A tyrosine marked the site on the target, a DUF4376 domain-containing protein from Pseudomonas, at the point where a helix met a short strand. The target sequence was: MSNFYYCPSLHTFLVQGLHPKIPADSVKISHTDYLSLLEKQSQGLHIIFDPSINRPVARPASGPPEPELLDNLYRQKVAEINSACEATIIAGFWSSALGEPHQYPSKLDDQLNLTGVILQGFDSRYGCRDKQGVKELRLHTAKQLRQVSDDFTTYKLELLQRYNVLKQQLAQALSNGEMNAMQVVTWESLQP

The starting design was a 64-residue minibinder: SIRREIERKVRATKNKLERAILRNLLQVIDVLESQGPSPKEEREFFRKLRKLLEEVEEEMRRRQ

A model of the two together, with the target as the first chain:
Amino acid sequence: MSNFYYCPSLHTFLVQGLHPKIPADSVKISHTDYLSLLEKQSQGLHIIFDPSINRPVARPASGPPEPELLDNLYRQKVAEINSACEATIIAGFWSSALGEPHQYPSKLDDQLNLTGVILQGFDSRYGCRDKQGVKELRLHTAKQLRQVSDDFTTYKLELLQRYNVLKQQLAQALSNGEMNAMQVVTWESLQP
Amino acid sequence: SIRREIERKVRATKNKLERAILRNLLQVIDVLESQGPSPKEEREFFRKLRKLLEEVEEEMRRRQ
Repeated sequence: MSNFYYCPSLHTFLVQGLHPKIPADSVKISHTDYLSLLEKQSQGLHIIFDPSINRPVARPASGPPEPELLDNLYRQKVAEINSACEATIIAGFWSSALGEPHQYPSKLDDQLNLTGVILQGFDSRYGCRDKQGVKELRLHTAKQLRQVSDDFTTYKLELLQRYNVLKQQLAQALSNGEMNAMQVVTWESLQP
Repeated sequence: SIRREIERKVRATKNKLERAILRNLLQVIDVLESQGPSPKEEREFFRKLRKLLEEVEEEMRRRQ
């Protein structure tokens, strides 16, 4: 029965006595170990070299090299928190400009409409919902509309600050190679 | 050639272990070719590889 080598630099098994030259980093393995490792490989495990024991071993696939895996996770997480931040900004906000909390629309065209009304500086009817969820055009003074705009600005800036803190946590985890630290970062992970 | 013979066996076999062994032997051929062997070294390699392939086939029969 033939004996084999495993060559870490070539990521392959070689056969004793076949090659004129065996790479110096190769380690000798028995026929039995060769068959065992290839059987495990045939079952979906990957052969890797374990330098701590100077032997090839079979392990579950780890996927891309760890630097690429970290970068892919970072990009995925940034996209997730960005999307959640945007969804939250446009989901509406509360203002007590009318004396009680009312909910105002904050989709992009609503933001433009609010800015336009503020720039004109007139009293006007503006759409909002009361605490019972009733949507009506309600009379606002120019001062009250400026308050609604200020409340939106505060709401938006707080969400953008939350996004920035989460992104900084992701960037630090990426720089440190800390997969678990990245995994726990979500839009919700900065709860007060 | 023996390379083409091994390639056909890889496609034909239903035994996953046999397929893994045969794929490794293709890698073993690739390594030899990268070493730039003399004609004598190449002939001796393929002679030994033929014998090894026969041993693999016997081993697979014993496992069936």

Every structure and every effect on binding described here was computed, and none was measured.

That tyrosine, target Y34, faced the binder's second helix, which ran from target L35, L38 and E39 across the strand at T12 to V15. The binder's third helix lay against the adjoining target loop, around L18 to P20. Each mutant was made from the best design so far, termed the baseline, and compared with it. Residues belong to the binder unless identified as the target's.

## Mutant 1: positions 25, 32, 52

The substitutions were L to M at position 25, L to F at position 32 and L to Y at position 52. L25 had no stable partner, L32 rested on target P20, and L52 on target V15. The predicted interface became weaker, and the baseline was kept. M25 remained unengaged, F32 stayed on target P20, and Y52 moved to target F4. I21 and L49 lost target L35 and L18, respectively, suggesting that this combination unsettled the neighbouring packing.

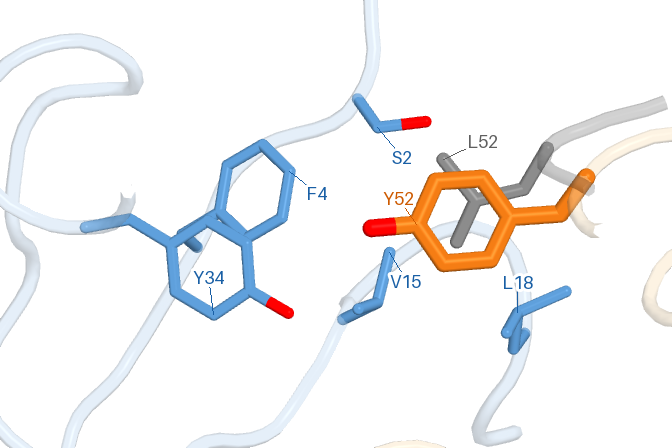
L to Y at position 52, with the old side chain gray, the new one orange and target residues, including F4 and V15, blue. Here and below, any dashes link polar atoms that lie close in one sampled model; a bond that most other predictions lack is treated as absent in the text.

## Mutant 2: positions 17, 20, 52

L to F at position 17 accompanied A to L at position 20 and L to I at position 52. L17 had lain against target L38 and E39, A20 had grazed target L38 and S42, and L52 had met target V15. Predicted affinity fell sharply. The binder could not be placed reliably, so no contacts were available to apportion the loss.

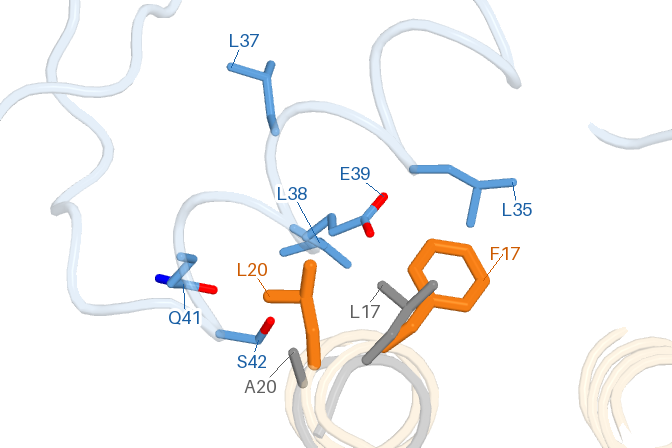
L to F at position 17 and A to L at position 20, overlaid on the baseline pose near target L38, E39 and S42.

## Mutant 3: positions 16, 52, 59

This mutant combined K to Y at position 16, L to E at position 52 and E to P at position 59. L52 had covered target V15, while K16 and E59 only brushed target S42 and L35, respectively. The binder was predicted to underperform the baseline badly. Y16 remained marginal, E52 hydrogen-bonded to target S2, and P59 had no lasting contact. Lost nonpolar packing and a proline within helix 3 were both plausible causes.

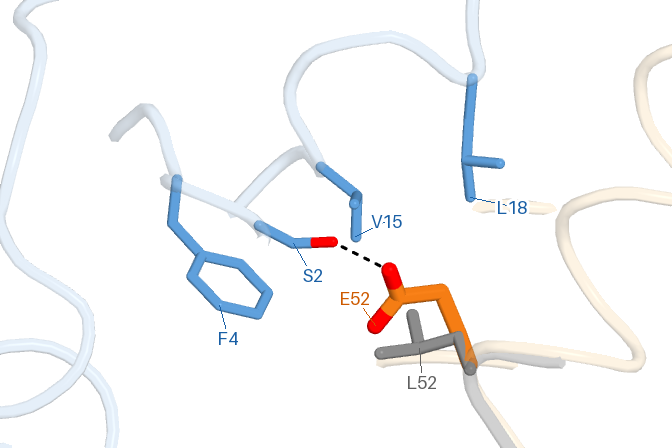
L to E at position 52, with target S2, F4 and V15.

## Mutant 4: positions 16, 24, 28

Helix 2 received K to T at position 16, N to M at position 24 and V to N at position 28. K16 had grazed target S42, N24 had hydrogen-bonded to target T12, Y34 and the F13 backbone, and V28 had touched target V15 and H19. The modelled interface became much weaker. T16 stayed peripheral, and N28 bonded to target H19 and the F13 and V15 backbone. M24 lay against target F4, V15 and Y34 without hydrogen bonds, a loss that may have outweighed those gains.

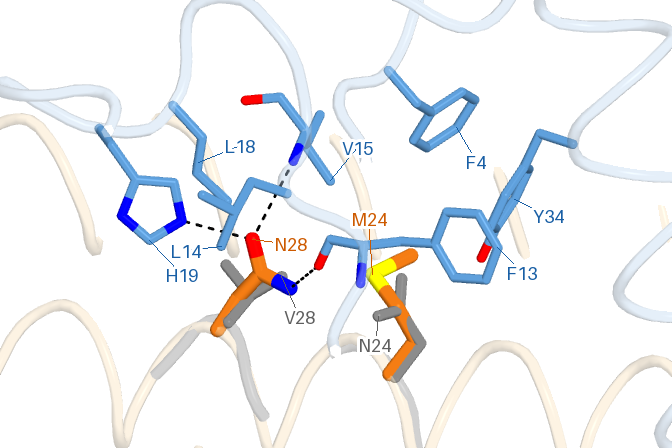
V to N at position 28 and N to M at position 24 near target F13, V15 and Y34, with the old binder overlaid on the new pose.

## Mutant 5: positions 27, 32, 45

Q to Y at position 27 came with L to Y at position 32 and F to I at position 45. Q27 had bonded to target T12, L32 had met target P20, and F45 had covered target L18 and H19. Predicted affinity dropped steeply, and no dependable complex emerged. Disturbing strand and loop contacts together may have left too little support.

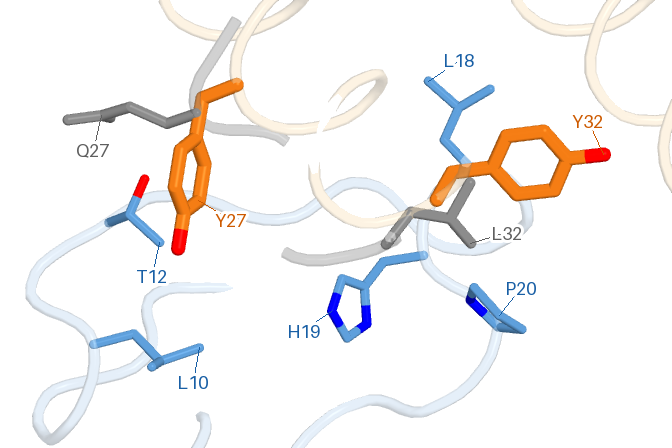
Q to Y at position 27 and L to Y at position 32, with target T12 and P20.

## Mutant 6: positions 32, 52, 55

The substitutions were L to F at positions 32 and 52 and E to F at position 55. The leucines had touched target P20 and V15, respectively, and E55 had skimmed target S2. The binder was expected to underperform the baseline. F32, F52 and F55 met target P20, F4 and H31, in that order. I21 and L49 lost the same contacts as in mutant 1, hinting at a shared packing disturbance.

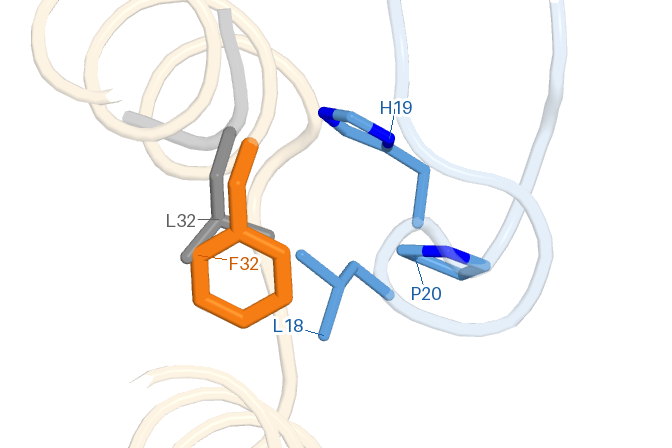
L to F at position 32, with target L18, H19 and P20.

## Mutant 7: positions 32, 41, 63

L to V at position 32 joined E to Q at position 41 and R to G at position 63. L32 and E41 had both rested on target P20, while R63 scarcely reached target L35. The computed interface became far weaker. V32 shifted to target H19, Q41 only grazed target P20, and G63 had no partner. Although Q35 picked up target P20, L49 lost target L18, suggesting a looser hold on the loop.

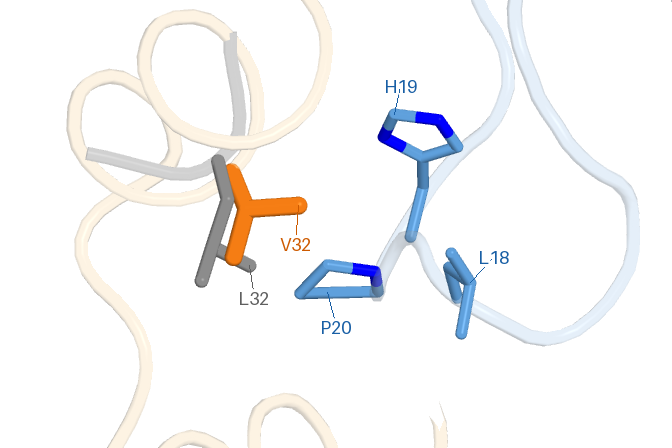
L to V at position 32, with target H19 and P20.

## Mutant 8: positions 32, 41, 63

Next came L to K at position 32, E to D at position 41 and R to K at position 63, replacing the same two partners of target P20 and the faint contact with target L35. Predicted affinity went down greatly. No placement was trustworthy, though a charged lysine and a shorter aspartate would presumably cover the nonpolar proline ring poorly.

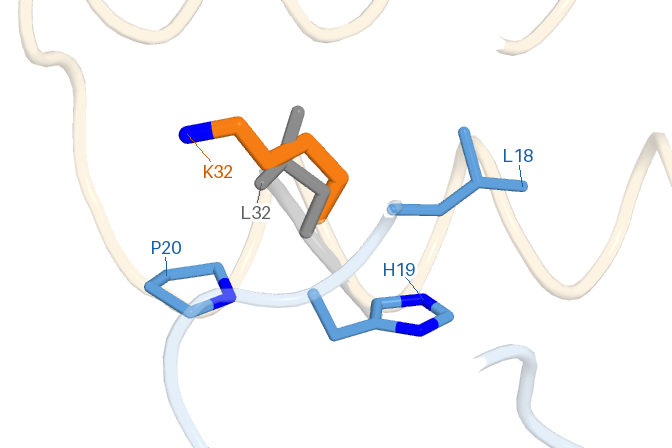
L to K at position 32, with target L18, H19 and P20.

## Mutant 9: positions 16, 24, 63

This mutant carried K to Y at position 16, N to L at position 24 and R to T at position 63. K16 and R63 had been peripheral, whereas N24 had bridged the target's strand and Y34. The binder was predicted to fall far short of the baseline, and its position was unresolved. Leucine resembles asparagine in size but cannot supply its side-chain hydrogen bonds, which probably contributed.

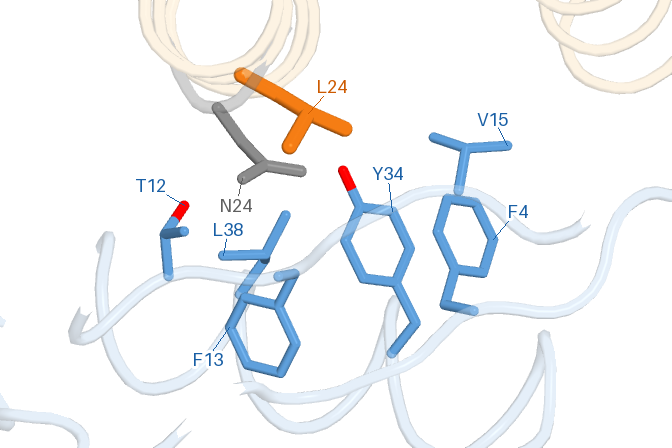
N to L at position 24, overlaid on the baseline pose near target T12, F13 and Y34.

## Mutant 10: positions 21, 24, 59

I to F at position 21 accompanied N to G at position 24 and E to L at position 59. I21 had touched target L35 and L38, N24 had made its polar bridge, and E59 had brushed target L35. The predicted interface weakened severely, leaving no credible arrangement. Glycine lacks the bridging amide and tends to destabilize helices, although the bulkier F21 may also have mattered.

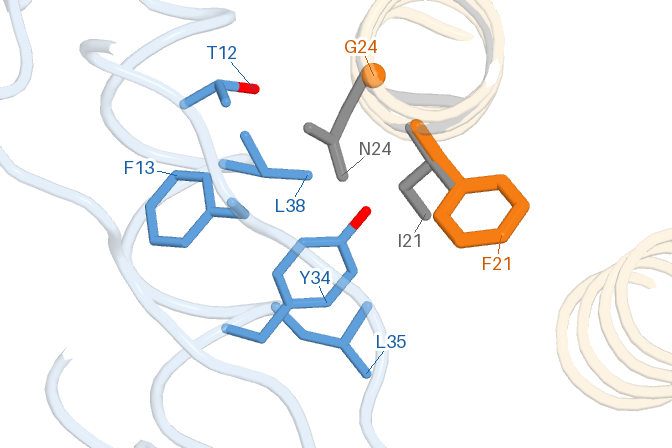
N to G at position 24 and I to F at position 21, overlaid on the baseline pose near target T12, Y34 and L35.

## Mutant 11: positions 17, 45, 52

The substitutions were L to S at position 17, F to G at position 45 and L to I at position 52. The original residues had contacted the target's helix, loop and strand, respectively. Predicted affinity fell heavily, and the complex was uncertain. Removing two large hydrophobic side chains likely sacrificed much buried surface.

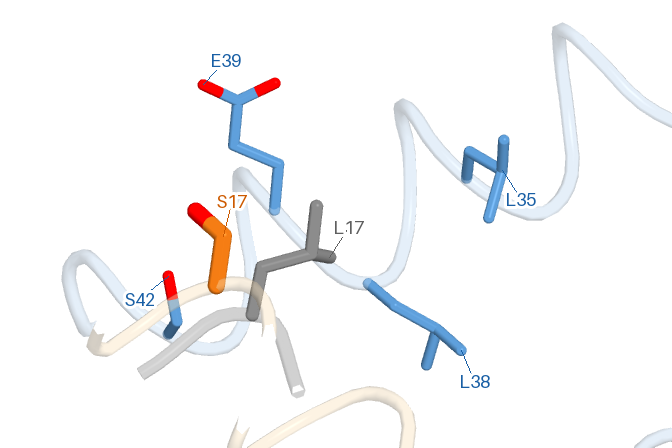
L to S at position 17, with target L38 and E39.

## Mutant 12: positions 27, 28, 49

Q to R at position 27 came with V to R at position 28 and L to A at position 49. Q27 had engaged target T12, V28 target V15 and H19, and L49 target L18. The binder was expected to trail the baseline by a wide margin. It found no convincing position, perhaps because the arginines crowded the strand while alanine left target L18 less covered.

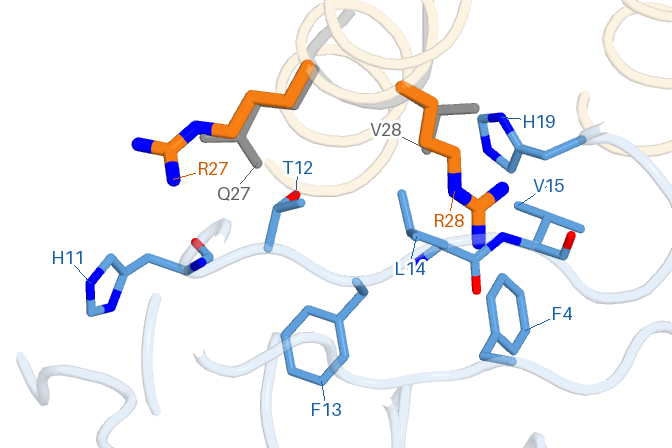
V to R at position 28 and Q to R at position 27, overlaid on the baseline pose near target T12, V15 and H19.

## Mutant 13: positions 21, 32, 35

Helix 2 received I to V at position 21, L to H at position 32 and Q to M at position 35. I21 had met target L35 and L38, L32 had covered target P20, and Q35 had bonded to the target's K21 backbone. The modelled interface became much weaker, with no reliable geometry. Reduced hydrophobic packing and removal of the glutamine amide could each have contributed.

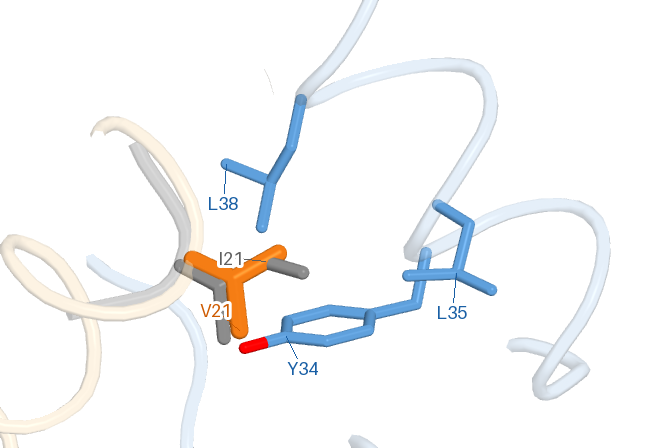
I to V at position 21, with target Y34, L35 and L38.

## Mutant 14: positions 20, 28, 52

A to L at position 20 joined V to N at position 28 and L to Y at position 52. A20 had grazed target L38 and S42, V28 had touched target V15 and H19, and L52 target V15. Predicted affinity went up, and this mutant became the baseline.

L20 reached target Q41 and S42, while N28 hydrogen-bonded to the target's F13 and V15 backbone. Y52 kept target V15, added target F4 and bonded to target H31. Elsewhere, R63 gained a salt bridge to target E39, and I21 lost target L38. Each substitution had appeared in an unsuccessful mutant, so context evidently mattered. Here N24 was retained, plausibly letting two asparagines secure the strand's backbone together, though no single contribution was isolated.

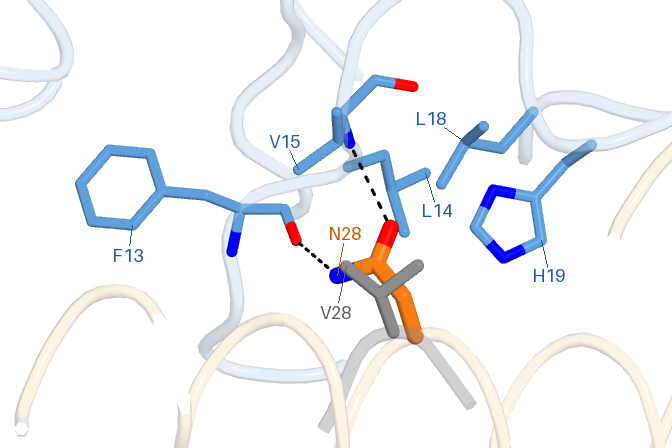
V to N at position 28, with target F13, V15 and H19.

## Mutant 15: positions 2, 15, 33

The substitutions were I to L at position 2 in helix 1, N to D at position 15 in a loop and E to I at position 33 in helix 2. None of the original residues had touched the target consistently. The binder was predicted to outbind the baseline and replaced it. The new residues were equally unengaged, but L20 gained target L38, and Y52 traded its bond to target H31 for contact with target S2. These shifts did not clearly explain the gain.

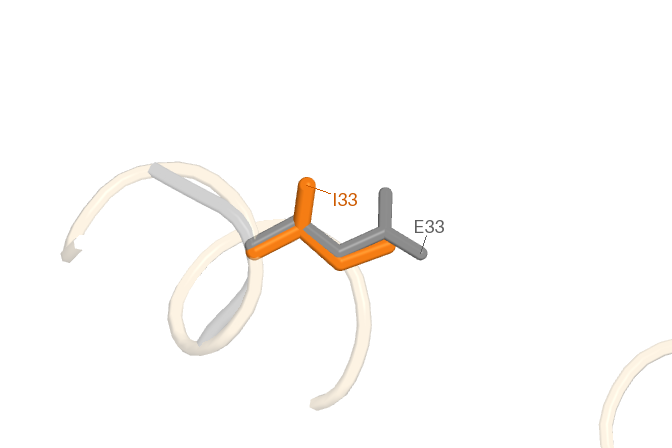
E to I at position 33, with the old binder overlaid on the new pose and no target residue near enough to draw.

## Mutant 16: positions 8, 25, 59

R to E at position 8 accompanied L to A at position 25 and E to I at position 59. R8 had lacked a partner, L25 had skimmed target V15, and E59 target M1. The computed interface became stronger, and all three were carried forward. E8 and A25 made no stable contact, but I59 settled against target M1 and H31. E55 gained hydrogen bonds to target S2, and N28 now bonded to target H19 through its own backbone. A nonpolar residue at position 59 may have helped seat helix 3 against the target's N terminus.

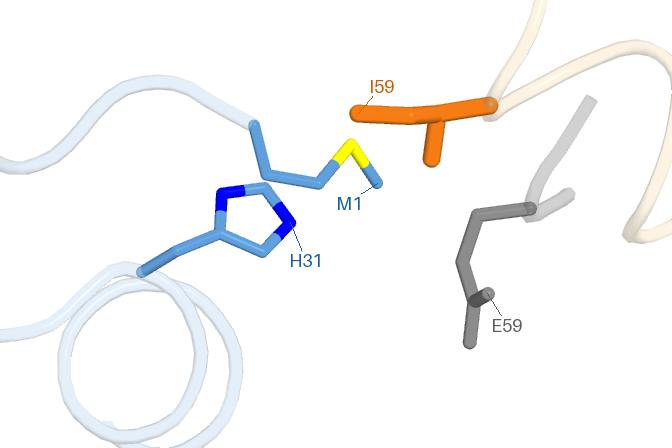
E to I at position 59, with target M1 and H31.

## Mutant 17: positions 17, 27, 41

This mutant combined L to K at position 17, Q to Y at position 27 and E to F at position 41. L17 had touched target L38, Q27 had bonded to target T12, and E41 had rested on target P20. Predicted affinity dropped sharply, and the baseline was kept. The binder could not be located with confidence; a charge beside target L38 or bulky rings at the other two sites may have interfered.

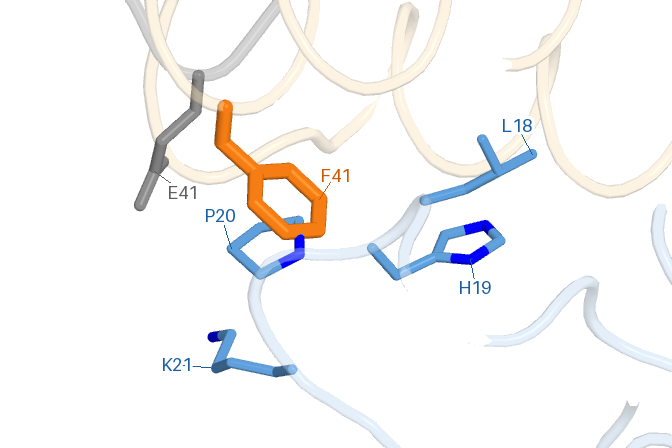
E to F at position 41, overlaid on the baseline pose near target P20 and K21.

## The resulting design

The best design was mutant 16, which also retained the substitutions of mutants 14 and 15: SLRREIEEKVRATKDKLERLILRNALQNIDVLISQGPSPKEEREFFRKLRKYLEEVEEIMRRRQ

Its interface was modelled with confidence, and its predicted binding was far better than that of the starting design.

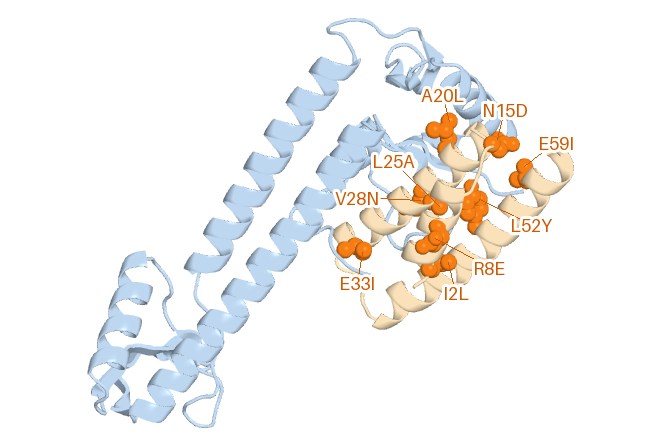
The final complex, with the target pale blue, the binder pale orange and side chains that differ from the start as orange spheres.

The predictions favored a polar centre with largely hydrophobic flanks. At the centre, N24 and N28 offered short amides to the target strand's backbone, N24 also engaged target Y34, and both N24 and Q27 bonded to target T12. Leucines at positions 17 and 20 covered the target helix. V31, L32, E41, F45 and L49 enclosed the target loop from L18 to P20, while Q35 and K48 bonded to nearby target backbone. An aromatic Y52, a polar E55 and an aliphatic I59 extended the interface to the target's N terminus.

Because substitutions always came in groups, individual preferences remained inferences. Even so, every mutant that replaced L17, I21, N24, Q27, L32, E41 or F45 was predicted to bind worse. The predictions therefore favored keeping those residues, and avoiding proline or glycine within the helices and new charges against the target's nonpolar patches.